Side-chain substitutions in a minibinder against the transcriptional repressor NrdR

Target, NrdR from Actinomycetes: MIKRSGVSEEFSRQKVVAGVRKACQGRPVSEDDLAKLAQRVEENIRSQGIAEIDADEVGLAILDPLRELDQVAYLRFASVYQGFDSLEDFEAAISSLRAERETARSEE

Starting binder, 93 residues: SEEEEVFEEYLRLLLEALRVLDRLGFRMFIVFEPPEGSDEEVKRRLARLMERGKTSVSAAAEFVRLAIFAGLASYSLRREAVRQLRRWLESRR

Backbone model:
């Protein structure tokens, strides 16, 4: 049983795919990419051996794979799924992304 | 690539704009929503809100919100958001 802020929600791979697909509209992301991402997320959740997972934790499990796949889609998804309550939340997401981009450029 | 450079500049300018709004004490909830209308209509709306945002905090907040949504909606709109963000930030100096 999956909860989000005190509300129980069932984990659904289809909901993961649908949510990520919406965030990827207009991006160079194929349906195969979406399916692989959703499978990766599901496997990561299953490997934790958790019978119940919070809806917020499901969203967090999507963020890293999605950021690796498409950074624009990542920002879209993070804003929708987490529901940024303040400018500071969005600012922090942007700052974190910029820091990661800087690191990636240094290591190449 | 040009798209990567524009995206980095977009993030930089957006961060600066958000910090300006924060110093003004403005608060808003951000949930991505594709802007309505054609790209041309969105670009005109960006320009109008940018100009109004020079003298109105609420208009400035709406301008930044639209710049977020436009810049995340397409590359073409992101370029326009970059241009208007620069203009707005220059007006604050």
């Amino acid at each position: 049983m999956i909860k989000r802020s005190g509300v129980s929600e069932e984990f659904s791979r289809q909901k993961v795919v649908a949510g990520v697909r919406k965030a990827c509209q207009g991006r160079p992301v194929s349906e195969d990419d979406l399916a692989k991402l959703a499978q990766r997320v599901e496997e990561n959740i299953r490997s934790q051996g958790i019978a119940e997972i919070d809806a917020d934790e499901v969203g967090l499990a999507i963020l890293d794979p999605l950021r690796e796949l498409d950074q624009v889609a990542y920002l879209r998804f993070a804003s929708v799924y987490q529901g940024f309550d303040s400018l500071e939340d969005f600012e922090a997401a942007i700052s974190s992304l910029r820091a990661e981009r800087e690191t990636a450029r240094s290591e190449e | 690539s040009e798209e990567e450079e524009v995206f980095e500049e977009y993030l930089r300018l957006l961060l600066e704009a958000l910090r300006v709004l924060d110093r003004l004490g403005f608060r808003m909830f951000i949930v991505f929503e594709p802007p309505e209308g054609s790209d041309e209509e969105v670009k005109r709306r960006l320009a109008r809100l940018m100009e109004r945002g020079k003298t109105s905090v609420s208009a400035a907040a709406e301008f930044v919100r639209l710049a977020i949504f436009a810049g995340l909606a397409s590359y073409s709109l992101r370029r326009e958001a970059v241009r208007q963000l620069r203009r707005w930030l220059e007006s604050r100096r």

The site on NrdR is mostly helical. Its hydrophobic residues L87, F90 and I94 lie among acidic E88 and E91, basic R98 and R101, and a loop containing F84 and D85. The binder covers it mainly with helix 1 and the following loop, with help from helix 3. All structures and outcomes here come from computation, and none from experiment.

1. R12V with F32V leaves predicted affinity about unchanged. V12 still lies against target R98, but V32 gives up the phenylalanine's contacts with target R76 and S79, while binder F69 comes to meet target F90. The contacts do not explain why the losses cost so little. Neither substitution is kept.

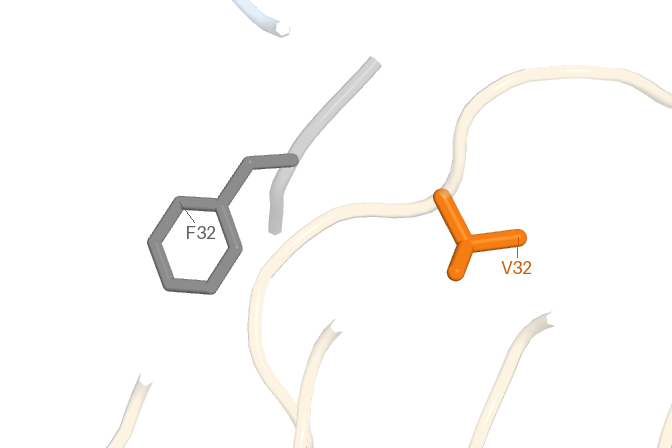
F32V, with the old binder laid onto the new pose, has its old side chain in gray and its new one in orange; target residues, blue in close-ups, are too distant to appear here. Throughout, dashed lines are the polar contacts of just the one model drawn; the description keeps to bonds found in a majority of the models.

2. M28L is computed to be neutral and is not kept. Both side chains rest on target L87, so either hydrophobic shape seems to serve.

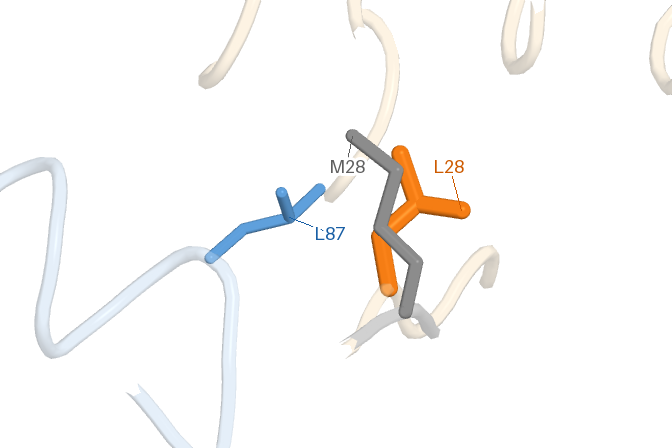
M28L beside target L87.

3. E8F with L11D is a far poorer predicted binder than the start, and is dropped. The variant cannot be placed reliably on the target, so its contacts are unknown. It removes the acid that paired with target R98 and R101 and puts a charge where leucine covered target I94. Either change could be responsible.

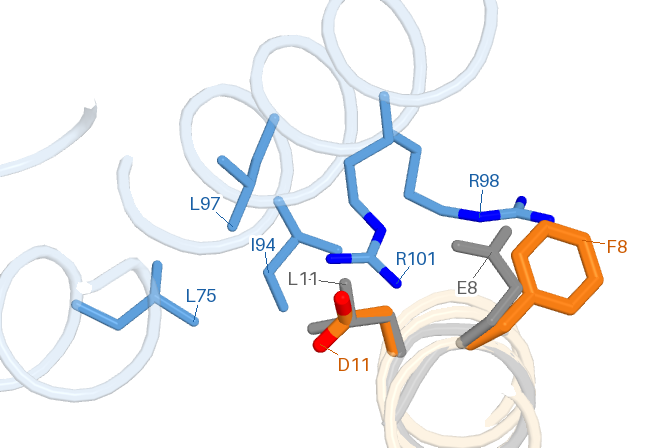
L11D and E8F laid onto the earlier pose, near target I94, R98 and R101.

4. L11V with F26D is disfavored by the calculation, and the starting design stands. The shorter V11 reaches target I94 but no longer R98, and D26 loses the phenylalanine's faint contact with target L87. Reduced hydrophobic coverage is a plausible cause, though the two effects cannot be separated.

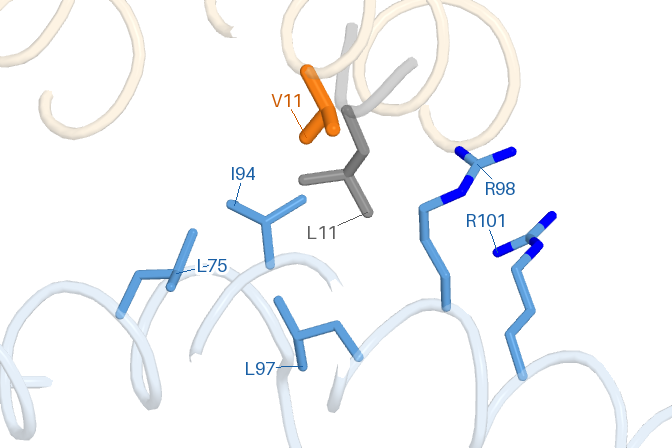
L11V among target L75, I94, L97 and R98.

5. A73Y makes little difference to the prediction and is set aside. This position hydrogen-bonds to target R76 through its backbone, which tyrosine can do just as alanine does.

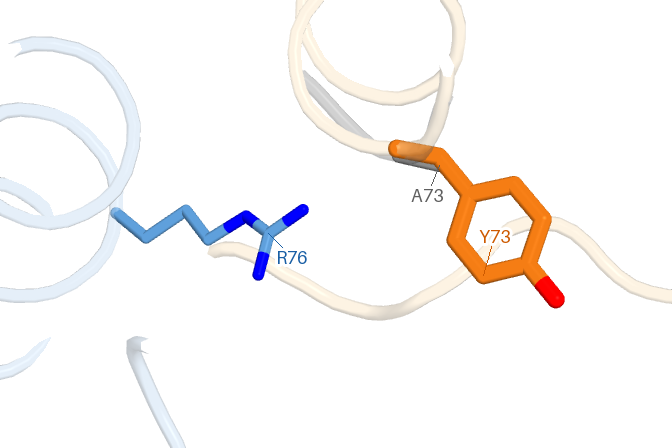
A73Y beside target R76.

6. With L14M and D22R, predicted affinity is higher, and this becomes the best design so far. D22 sat near the like charge of target E88, whereas R22 lies along that residue and forms a salt bridge with target E91. M14 touches target I94 as leucine did. The charge reversal makes chemical sense, but this step alone cannot assign the credit.

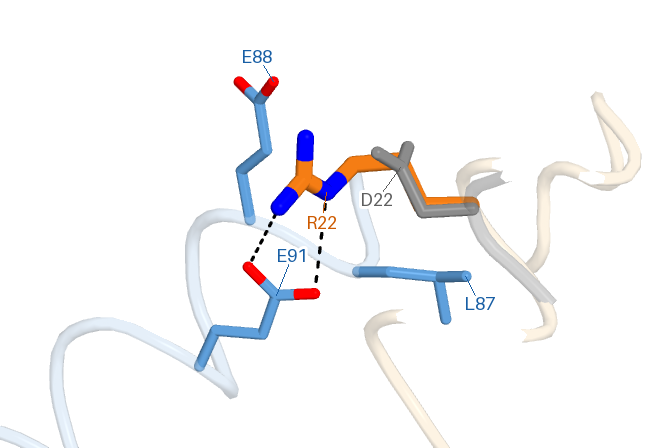
D22R with target L87, E88 and E91.

7. F29M with I68M is computed to be unfavorable, and both are discarded. The F29 ring lay across target G83, F84 and D85, while methionine only grazes the last two. M68 keeps the contact with target F90, so the thinner loop contact is the more visible suspect.

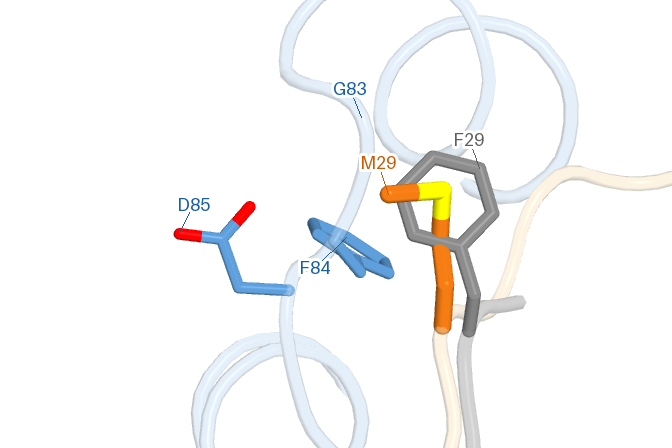
F29M beside target G83, F84 and D85.

8. I30G is favored by the calculation and is carried forward. Glycine gives up a backbone hydrogen bond to target F84 and close contact with target F90, but its neighbors adjust: binder R27 gains a backbone hydrogen bond with target L87, and binder L18 reaches that leucine too. Removing the side chain may let a crowded loop settle differently.

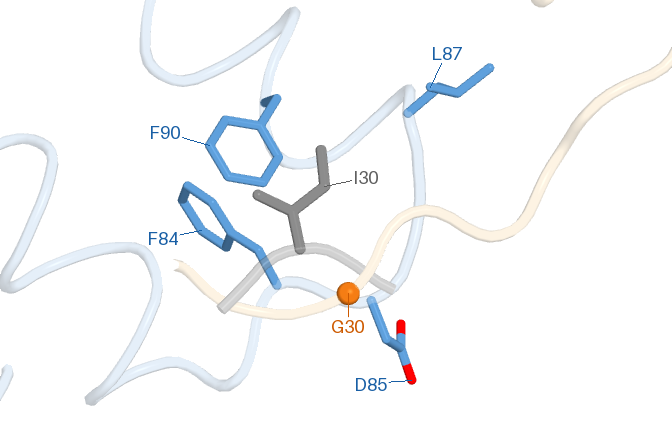
I30G with target F84, D85, L87 and F90.

9. E8D with F32Y is a better predicted binder and becomes the best design so far. D8 keeps the salt bridge to target R101 and trades target R98 for R105. Y32 retains the contacts with target R76 and S79 and adds V80. Each substitution preserves its position's chemistry while changing its reach, and either could supply the gain.

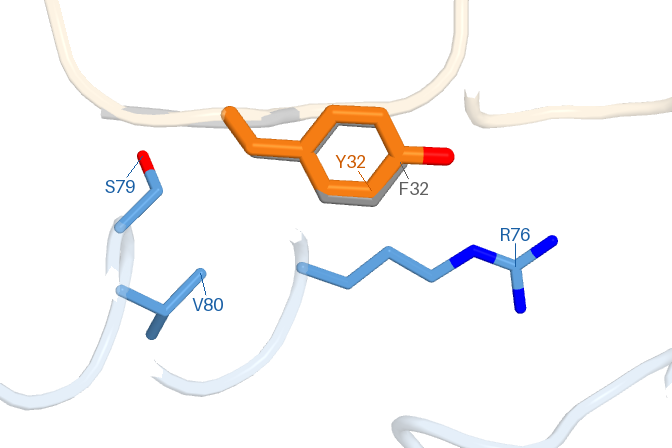
F32Y with target R76, S79 and V80.

10. R12D with G30I is strongly disfavored by the calculation and is not kept. D12 gains a salt bridge with target R98, and I30 regains its backbone bond to target F84. However, the bond between binder R27 and target L87 disappears, as does the salt bridge from binder E3 to target R27. Attractive local contacts need not improve the whole interface.

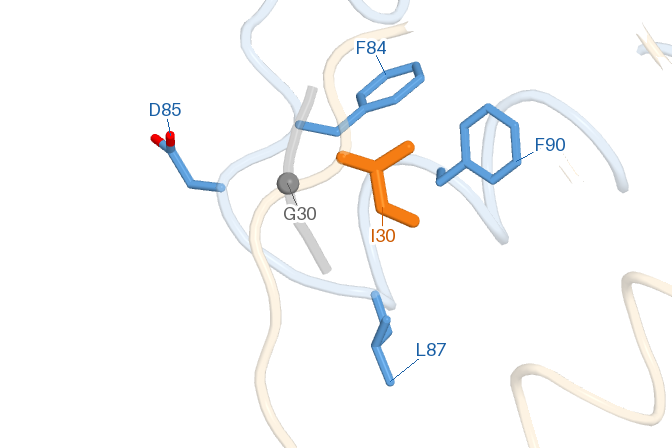
G30I, made alongside R12D, near target F84, D85, L87 and F90.

11. For G30I alone, predicted affinity is lower, so glycine stays. Isoleucine meets target F90, but binder L21 and R27 both lose hold of target L87. The drop is smaller than in step 10, suggesting that R12D did harm there despite its salt bridge.

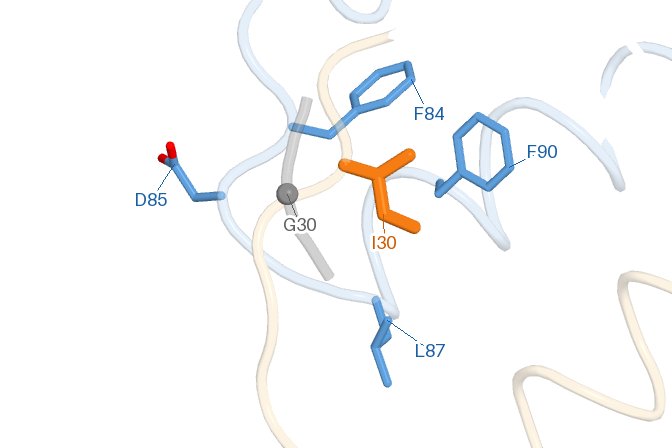
G30I with target F84, D85, L87 and F90.

12. M14L is computed to be about level with the best design so far, and methionine remains. Either residue contacts target I94. Since this reversal costs little, D22R probably supplied the gain in step 6.

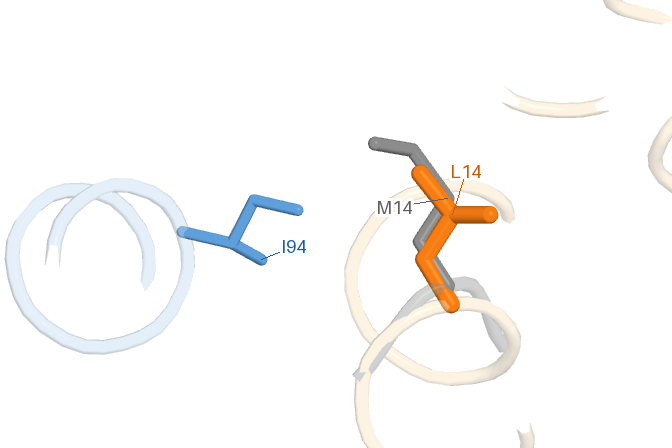
M14L beside target I94.

13. Combining M14L and G30I gives a poorer predicted binder, which is dropped. L14 still touches target I94 and I30 bonds to the backbone of target F84, but target L87 again loses binder L21 and R27. Steps 11 and 12 point to isoleucine as the cause.

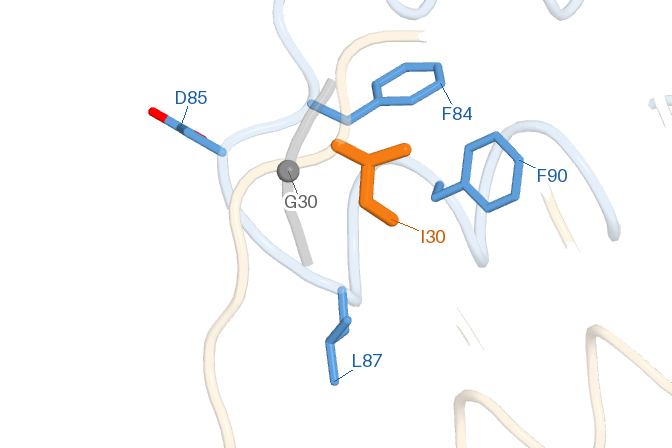
G30I, made alongside M14L, near target F84, D85, L87 and F90.

14. F26A with G30I brings no clear change in predicted affinity and is not adopted. A26 only brushes target L87, as phenylalanine did, while I30 nestles against target F84 and F90 with its backbone bond restored. Compared with step 11, F26A offsets the isoleucine penalty. Perhaps bulky residues at 26 and 30 crowd the loop together, though the target contacts do not establish this.

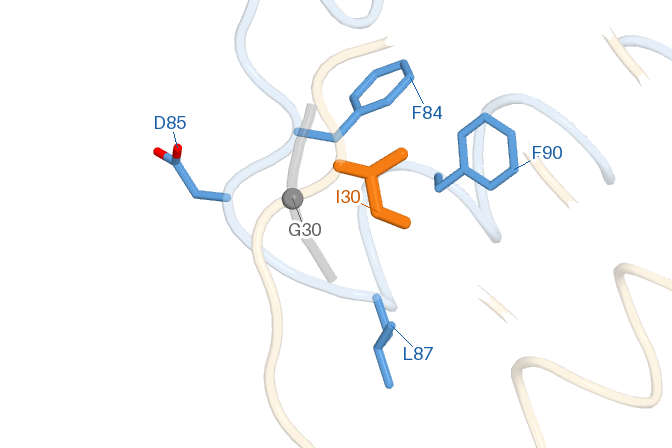
G30I, made alongside F26A, near target F84, D85, L87 and F90.

15. R12D, F26A, F29R and G30I together are computed to be favorable, and all are carried forward. R29 exchanges the phenylalanine's contacts with target S86, L87 and F90, and its backbone bond to target D85, for a salt bridge with D85. D12 and D8 both pair with target R98, while A26 and I30 behave as in step 14. Only R12D and F29R distinguish this variant from that one, so the gain appears to lie with them, singly or jointly.

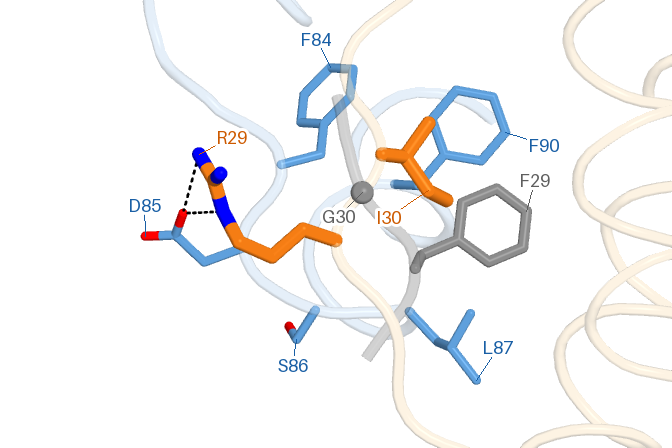
F29R and G30I with target F84, D85, S86, L87 and F90.

16. E4D with L21I is neutral in the calculation, and neither is kept. D4 preserves the salt bridge and backbone hydrogen bond to target R101, and I21 still contacts target L87. The salt bridges from binder E3 to target R27 and from binder R29 to target D85 vanish, so neither seems indispensable.

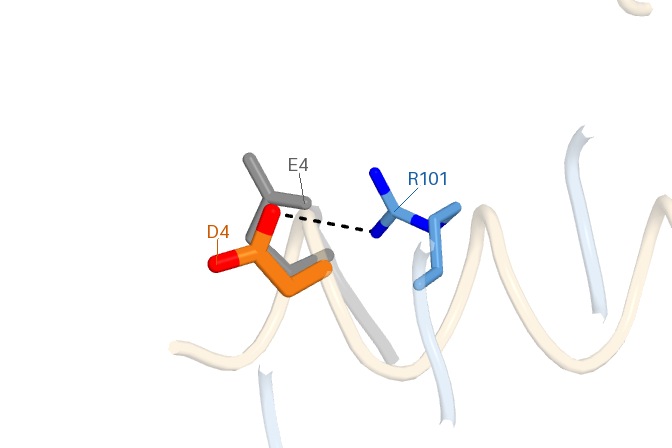
E4D beside target R101.

The best design overall comes from step 15. It differs from the start by E8D, R12D, L14M, D22R, F26A, F29R and F32Y, and is a far better predicted binder, with a confidently modelled interface.

Final sequence: SEEEEVFDEYLDLMLEALRVLRRLGARMRIVYEPPEGSDEEVKRRLARLMERGKTSVSAAAEFVRLAIFAGLASYSLRREAVRQLRRWLESRR

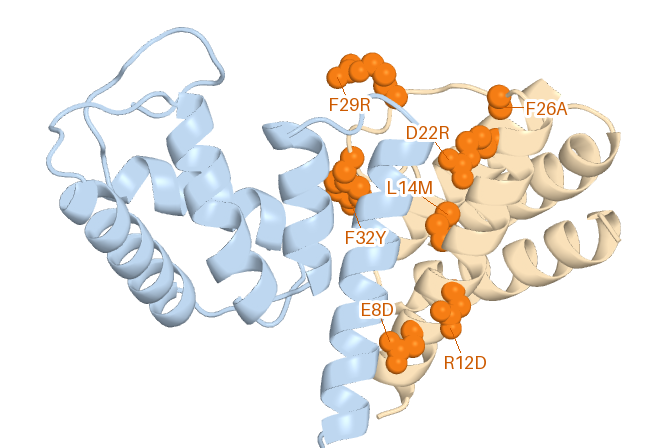
The final complex, with the target pale blue, the binder pale orange and the side chains that differ from the start as orange spheres.

Against NrdR, the predictions favor a hydrophobic center bordered by complementary charges. Binder F7, L11, L15, L18 and L21 form a strip covering target V72, L97, I94, F90 and L87, supported by binder I68 and L72. Acidic side chains at binder positions 4 and 8 suit the region of target R98 and R101, and arginines at 19 and 22 suit target E88 and E91. An acid at binder position 12 also pairs with target R98, but its value depends on the accompanying substitutions.

In the binder's loop, the predictions favor choosing residues together: glycine at 30 when 26 is phenylalanine, or isoleucine at 30 with alanine at 26. The best combination also has arginine at 29, facing target D85, and tyrosine at 32, against target R76. Binder positions 14, 28 and 73 tolerate the alternatives tried. The calculations argue against an acid at 22 and against pairing F26 with I30. Less certainly, because each came with another substitution, they also discourage shortening or charging L11, replacing the acid at 8 with an aromatic ring, and placing aspartate at 26 or methionine at 29.